The starting design is a 120-residue nanobody set against a SiaC family regulatory phosphoprotein domain-containing protein from Bacteroidota, possibly a single domain of it. All structures and outcomes described here come from prediction, and none from experiment.

Target sequence: MENISIKSSPETPYFPEVNFDSSTGICEIAGESYMEETYKFYLPLTTWIKEYISTIKKSIELNIKLIYLNTSSTKCILDILETLKDYEDDGGQVRVVWYYDKEDPDMIDEVEDFEAESGIKIELHELV

Starting design: QVQLQESGGGLVQPGGSLRLSCAASGSIFLILEMGWYRQAPGKQREQVATIALGEGPNYADSVKGRFTISRDNAKNTVYLQMNSLKPEDTAVYYCNAEYIDESEKTDDSWGQGTQVTVSS

Co-folded model of the target and the binder:
């Protein structure tokens, strides 16, 4: 399966940078996510994860370096986390790491809400 | 505005091969899907092959095993390798791309088409 690589720029700051690597199972979403066409952006990412789960069936590590998300992005991230939780419940190996900015401690509370809603364990690491 | 430019069409004998190219240019943030469609005289336009972000290729049953779609993400270009061509493959081939532009708008664009003729 093909990798996903989406670059962000100063002209398009509302879309995060994305790197999903099928050879390693290492997935990264970084930056800010406040676009209007949220579902259109995230659908390929969720689809990719489901295809990885159904075909490759190896470990997945999701590294989230989002410093801001709007309400619709929150729903899309939750859908991804629920997909990963289903995989873990079926015996898949999943690791979710959320990197937070120490100057935005409210993100820790948001991550705890994601953890409670999805049921998946999220490791908190400081973004350096 | 996004523009699509097809190339590689032509006249070929039955059993021959052609390779179509389609390059997308313009205000593109992210291409969600690219693909090839064809329309023969008196018929409706039909999907031939598509490739979407996060998915593998999808083919019409009539071309499976003979046609191969591929994508060069760095060039925003899609290719269609057409092998074992039959007279029934004669059509105008159109490229389509669905994308998010740099202004957050989702839209799609069509190329002008390239003629493929399979005849002895």
């Amino acid at each position: 399966m093909e990798n996903i690589s989406i670059k962000s720029s100063p002209e398009t700051p509302y879309f995060p940078e994305v790197n999903f690597d099928s050879s390693t199972g290492i997935c990264e979403i970084a930056g800010e996510s406040y676009m209007e066409e949220t579902y259109k952006f995230y659908l390929p990412l969720t689809t990719w994860i489901k295809e990885y789960i159904s075909t490759i069936k190896k470990s997945i590590e999701l590294n989230i370096k989002l410093i801001y998300l709007n309400t619709s992005s929150t729903k899309c991230i939750l859908d991804i986390l629920e997909t990963l939780k289903d995989y873990e419940d079926d015996g898949g190996q999943v690791r979710v790491v959320w990197y937070y900015d120490k100057e935005d401690p409210d993100m820790i509370d948001e991550v705890e809400d994601f953890e409670a809603e999805s049921g998946i364990k999220i490791e908190l690491h400081e973004l350096v | 505005q996004v523009q699509l430019q097809e190339s590689g069409g032509g006249l070929v004998q039955p059993g021959g091969s052609l390779r179509l190219s389609c390059a997308a240019s313009g205000s593109i943030f992210l291409i969600l899907e690219m693909g090839w469609y064809r329309q023969a005289p008196g018929k409706q336009r039909e999907q031939v092959a598509t490739i979407a972000l996060g998915e593998g290729p999808n083919y019409a049953d009539s071309v499976k095993g003979r046609f191969t779609i591929s994508r060069d993400n760095a060039k925003n270009t899609v290719y269609l390798q057409m092998n074992s061509l039959k007279p029934e493959d004669t059509a105008v081939y159109y490229c389509n791309a669905e994308y998010i532009d740099e202004s957050e708008k989702t839209d799609d664009s069509w190329g002008q088409g390239t003629q493929v003729t399979v005849s002895s």

Numbering runs sequentially along each chain, not by an antibody scheme. The binder's Phe29 and Leu30 in CDR1 and Ile100 in CDR3 cover a hydrophobic target patch formed by Ile6, Phe15 and Phe41. In CDR2, Leu53 rests on target Ile4 and Pro44, and Glu55 on target Thr47. In CDR3, Glu98 forms a salt bridge with target Lys40, which binder Thr106 also touches, while binder Glu102 and Glu104 lie along the target loop carrying Tyr14.

## Candidate 1: positions 30 and 55

Leucine 30 to isoleucine, together with glutamate 55 to aspartate, has a negative predicted effect. The first substitution moves a branch point beside target Ile6 and Phe41, and the second shortens the side chain that meets target Thr47. The candidate cannot be placed reliably, and neither substitution can be blamed alone.

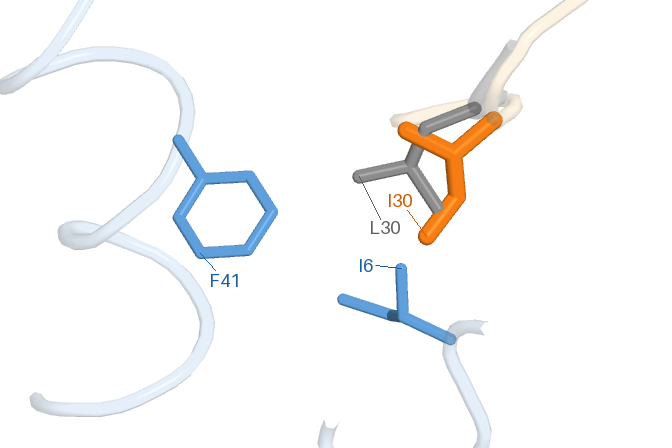
Leucine 30 to isoleucine, overlaid on the earlier pose near target Ile6 and Phe41, with the old side chain gray, the new one orange and target residues blue. Each close-up shows one of several predicted models, with close polar atoms joined by dashes; the description keeps to bonds found in a majority of the models.

## Candidate 2: position 100

With isoleucine 100 to leucine, computed binding goes down. Ile100 lies against target Phe15 and Phe41, whereas the leucine variant has no dependable pose. The two side chains are equal in size, so shape probably matters against these rings.

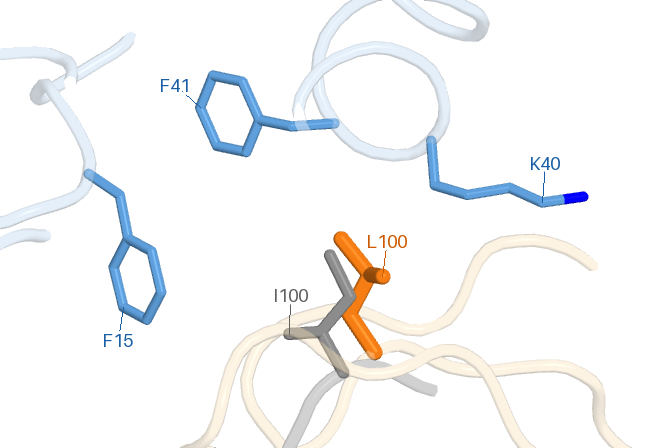
Isoleucine 100 to leucine, with target Phe15, Lys40 and Phe41.

## Candidate 3: position 30

Changing leucine 30 to serine sends computed binding sharply down. No trustworthy pose emerges, but a small polar side chain would likely leave the hydrophobic target residues Ile6 and Phe41 poorly covered.

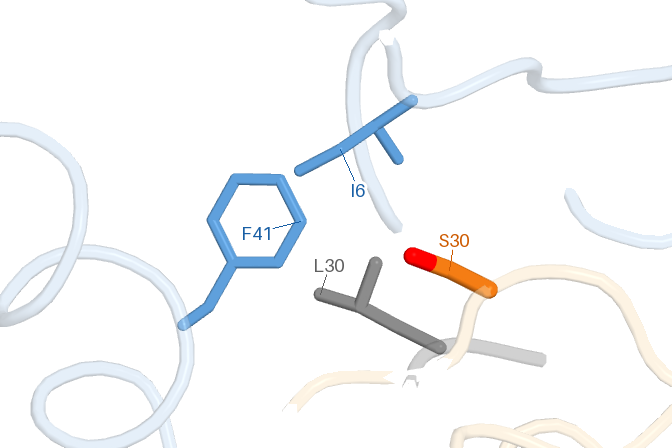
Leucine 30 to serine, with target Ile6 and Phe41.

## Candidate 4: position 29

The predicted effect of phenylalanine 29 to asparagine is negative. The original ring nestles among target Ile6, Thr12, Phe15 and Phe41. A short amide presumably cannot fill this largely nonpolar space, although its placement is uncertain.

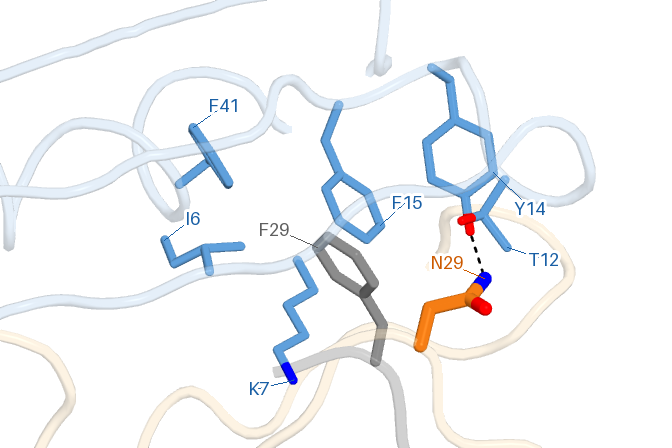
Phenylalanine 29 to asparagine, with target Ile6, Thr12, Phe15 and Phe41.

## Candidate 5: positions 30 and 32

Leucine 30 to asparagine is paired with leucine 32 to isoleucine, and computed binding goes down. Binder Leu32 only grazes target Lys40 and Pro44, while Leu30 sits on the hydrophobic patch. Polarity at position 30 is a plausible cause, given the serine result, but the substitutions are not separated and the new contacts are unresolved.

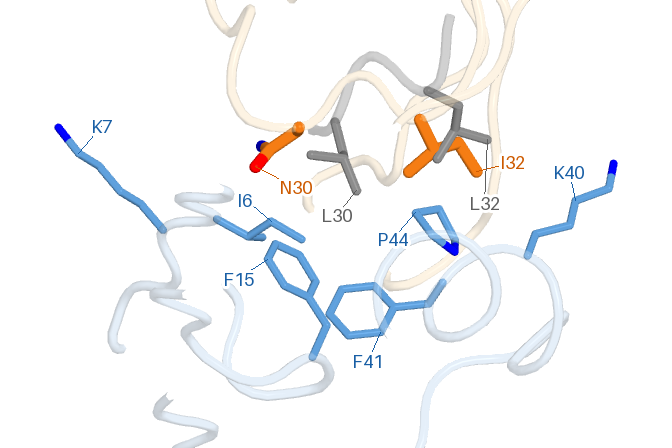
Leucine 30 to asparagine and leucine 32 to isoleucine, with target Ile6, Lys40, Phe41 and Pro44.

## Candidate 6: position 104

Glutamate 104 to glycine has a positive predicted effect. The glutamate touches target Tyr14, Phe15 and Met35 and hydrogen-bonds to the backbone of target Glu36; glycine instead makes a backbone hydrogen bond to Tyr14. The loss of contacts does not explain the gain, though added flexibility may help CDR3 settle. This candidate replaces the starting design as the running best.

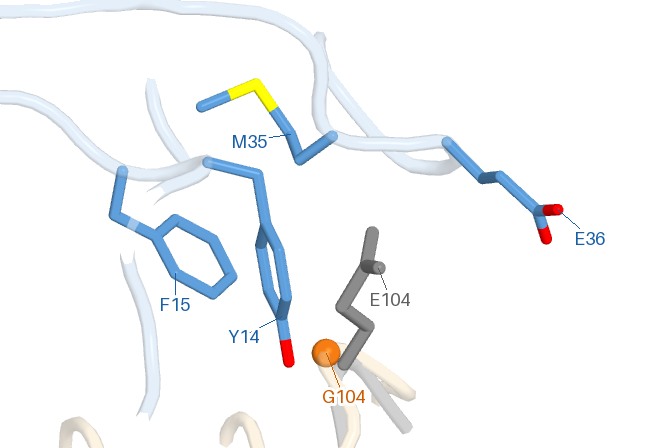
Glutamate 104 to glycine, with target Tyr14, Phe15, Met35 and Glu36.

## Candidate 7: position 29

Computed binding goes down steeply with phenylalanine 29 to leucine. The ring's contacts with target Ile6, Thr12, Phe15 and Phe41 give way to an uncertain pose, suggesting that hydrophobic character alone is insufficient here.

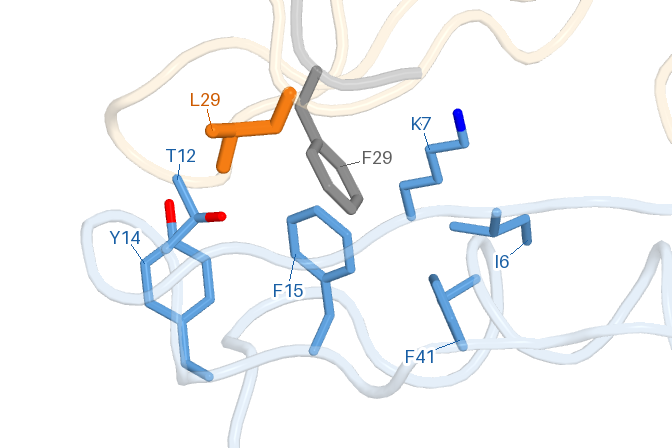
Phenylalanine 29 to leucine, with target Ile6, Thr12, Phe15 and Phe41.

## Candidate 8: position 53

For leucine 53 to glycine, the predicted effect is strongly negative. Leu53 rests on target Pro44 in the running best, and without it the binder has no reliable placement. Glycine removes a nonpolar contact with the target helix and may also loosen CDR2.

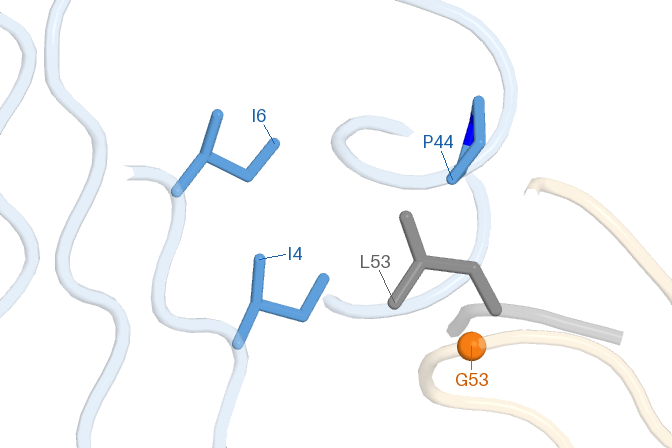
Leucine 53 to glycine, overlaid on the earlier pose near target Ile4, Ile6 and Pro44.

## Candidate 9: position 32

Leucine 32 to tyrosine drives computed binding far down. In the running best, Leu32 lies against target Lys40. The larger ring may crowd that lysine, although the candidate's pose is too uncertain to confirm this.

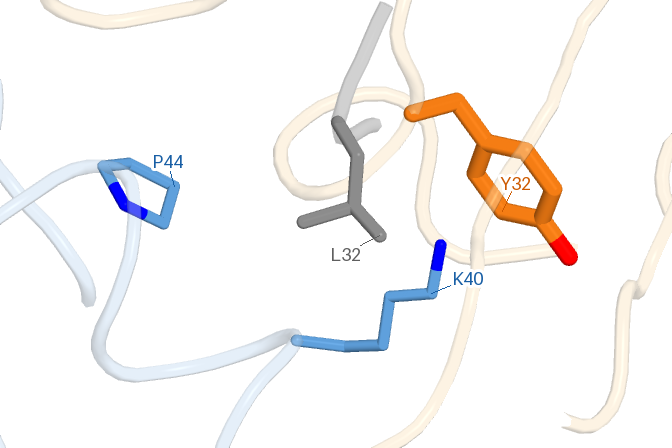
Leucine 32 to tyrosine, overlaid on the earlier pose near target Lys40 and Pro44.

## Candidate 10: position 29

Phenylalanine 29 to histidine has a large negative predicted effect, and no dependable pose results. Histidine keeps an aromatic ring, but a smaller and more polar one that probably suits target Ile6, Phe15 and Phe41 poorly.

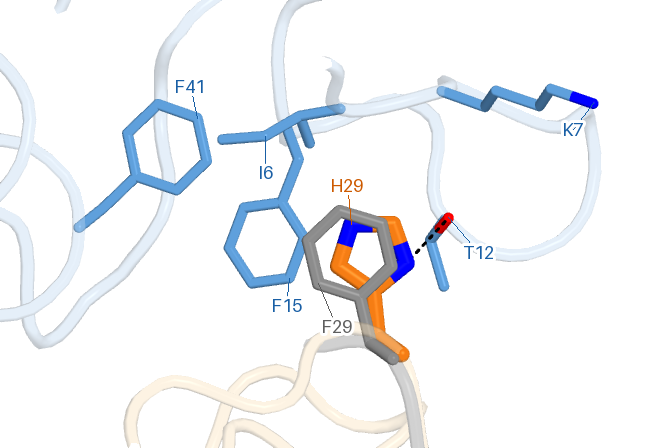
Phenylalanine 29 to histidine, with target Ile6, Thr12, Phe15 and Phe41.

## Candidate 11: positions 55 and 106

When glutamate 55 to alanine accompanies threonine 106 to serine, computed binding goes up substantially. Ala55 only brushes target Thr47, on which the glutamate rests. Thr106 hydrogen-bonds to target Glu37 and touches target Lys40, while Ser106 sits against both. Smaller side chains may ease the fit, but the contacts do not account for so large a gain, and neither substitution is isolated. Both enter the running best.

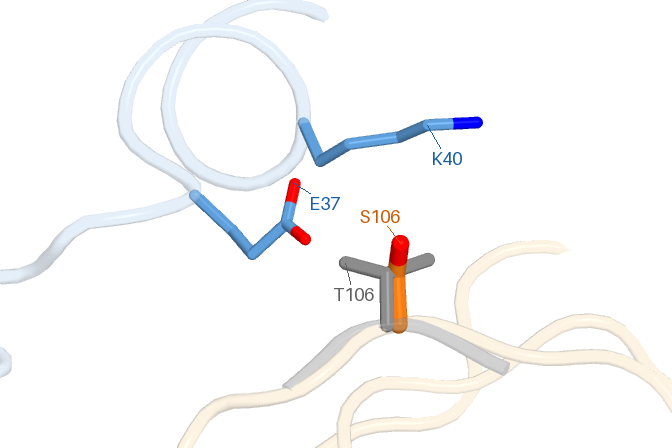
Threonine 106 to serine, with target Glu37 and Lys40.

## Candidate 12: position 55

Alanine 55 to leucine leaves computed binding about level. Where alanine skims target Thr47, leucine reaches target Glu51, and binder Gly54 gains a backbone-to-backbone hydrogen bond with target Glu2. Meanwhile, binder Leu32 loses its contact with target Lys40, as does binder Ser106 with target Glu37. These changes may cancel, and the running best keeps Ala55.

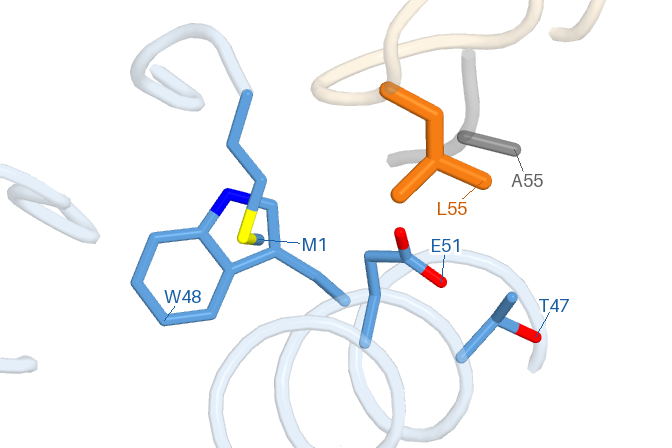
Alanine 55 to leucine, with target Met1, Thr47, Trp48 and Glu51.

## Candidate 13: position 54

The predicted effect of glycine 54 to methionine is strongly negative. This CDR2 glycine lightly touches target Ile4, Pro44, Thr47, Trp48 and Glu51. The variant cannot be positioned with confidence, plausibly because these surroundings leave no room for a long side chain.

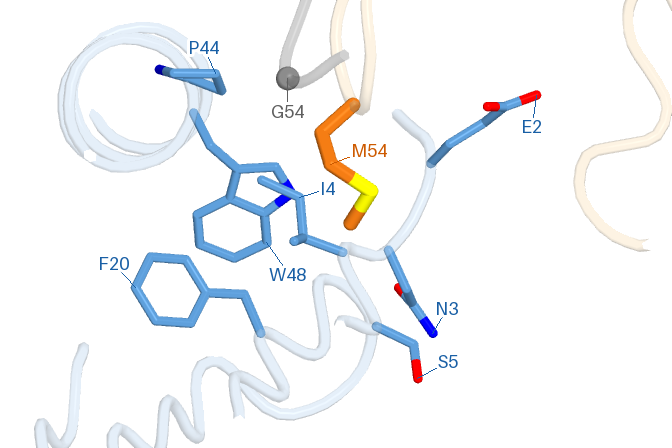
Glycine 54 to methionine, overlaid on the earlier pose near target Glu2, Ile4, Pro44 and Trp48.

## Candidate 14: positions 53 and 104

Together, leucine 53 to isoleucine and glycine 104 to aspartate have a roughly neutral predicted effect. Ile53 keeps the contacts with target Ile4 and Pro44 and adds Ile6. Gly104 makes little contact in the running best, whereas Asp104 meets target Tyr14, Phe15, Met35 and Glu36 and hydrogen-bonds to the backbones of Glu36 and Glu37. Elsewhere, binder Gly54 gains a backbone hydrogen bond with target Glu2, and binder Glu102 settles on target Thr12.

However, Asp104 brings its negative charge close to that of target Glu36, and binder Ser103 loses its backbone hydrogen bond to target Tyr14. These costs may offset the gains. Neither substitution is carried forward.

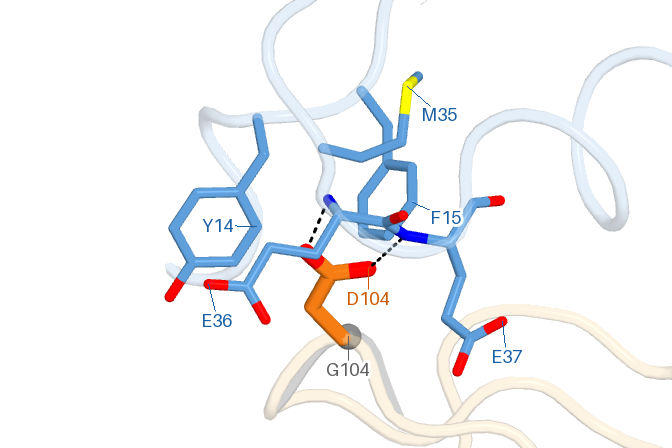
Glycine 104 to aspartate, with target Tyr14, Phe15, Met35, Glu36 and Glu37.

## Candidate 15: position 106

With serine 106 to arginine, computed binding goes down sharply. Serine fits against target Glu37 and Lys40, while the arginine variant lacks a reliable pose. Arginine could in principle pair with Glu37, but its bulk and its like charge near Lys40 may outweigh that.

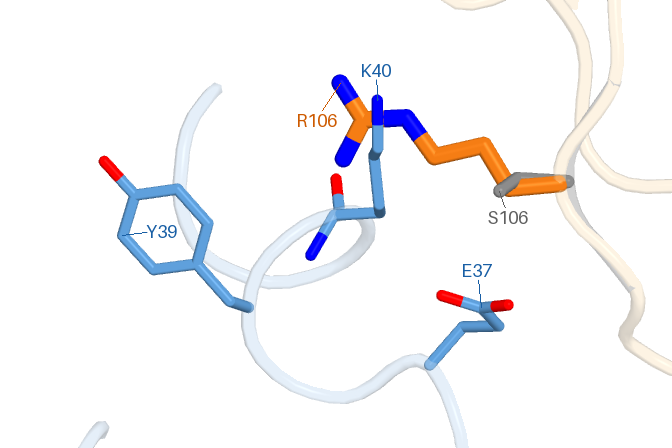
Serine 106 to arginine, overlaid on the earlier pose near target Glu37, Tyr39 and Lys40.

## Candidate 16: position 29

Phenylalanine 29 to leucine, now in a binder carrying Ala55 and Ser106, again has a strongly negative predicted effect. Leucine touches target Thr12, Tyr14 and Phe15 but gives up Ile6 and Phe41. Binder Ile100 also loses target Phe15, and binder Ser103 loses its hydrogen bond to target Tyr14. The phenyl ring thus appears both to span the patch and to help seat CDR3.

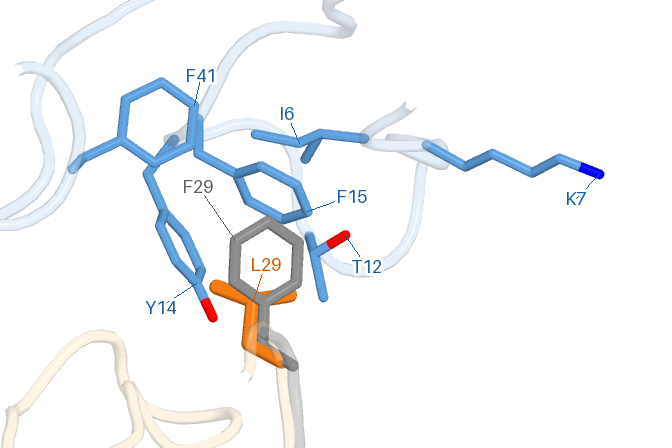
Phenylalanine 29 to leucine, with target Ile6, Thr12, Tyr14, Phe15 and Phe41.

## Candidate 17: position 102

After glutamate 102 to methionine, computed binding goes up. In the running best, the glutamate only skims target Glu11, Thr12 and Tyr14. Methionine lies against Glu11 and Thr12 and makes a backbone hydrogen bond to Tyr14, probably because an uncharged side chain approaches the acidic Glu11 more easily. The substitution is kept.

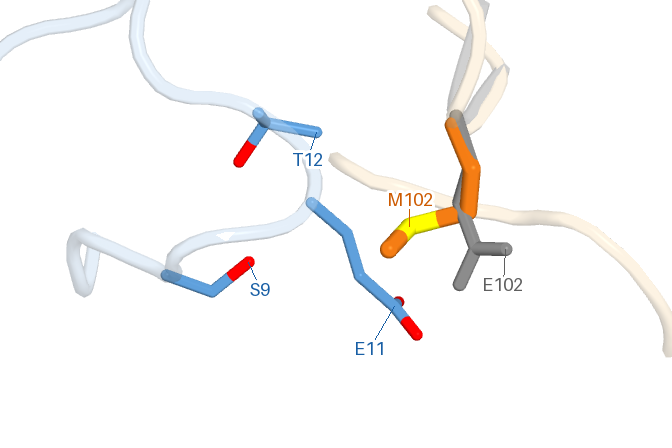
Glutamate 102 to methionine, with target Ser9, Glu11 and Thr12.

## The final design and what the predictions favor

Candidate 17 is the best design overall: QVQLQESGGGLVQPGGSLRLSCAASGSIFLILEMGWYRQAPGKQREQVATIALGAGPNYADSVKGRFTISRDNAKNTVYLQMNSLKPEDTAVYYCNAEYIDMSGKSDDSWGQGTQVTVSS

It differs from the start by Ala55, Met102, Gly104 and Ser106, and its computed binding is far higher. The interface is confidently predicted and includes a salt bridge from the binder's framework Arg71 to target Glu2.

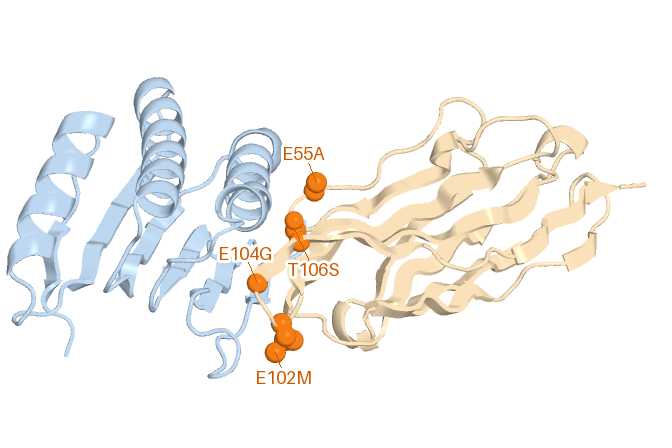
The final complex, with the target pale blue, the binder pale orange and side chains that differ from the start as orange spheres.

The predictions favor a closely fitted hydrophobic core, with binder Phe29, Leu30 and Ile100 over target Ile6, Phe15 and Phe41. Every candidate that alters these positions fares worse, even with a conservative substitution. CDR2 appears to need a branched nonpolar side chain at position 53 against target Ile4 and Pro44, followed by glycine at 54, while position 55 accepts alanine or leucine.

Around this core, the favored binder meets target Lys40 with Leu32 and the Glu98 salt bridge, though the latter is never varied. Its small Ser106 hydrogen-bonds to target Glu37, and uncharged Met102 and Ser103 hold target Tyr14 through backbone hydrogen bonds, with glycine sufficient at 104. The predictions argue against polar or smaller side chains in the core, removal of the side chain at 53, and bulky replacements such as tyrosine at 32, methionine at 54 or arginine at 106.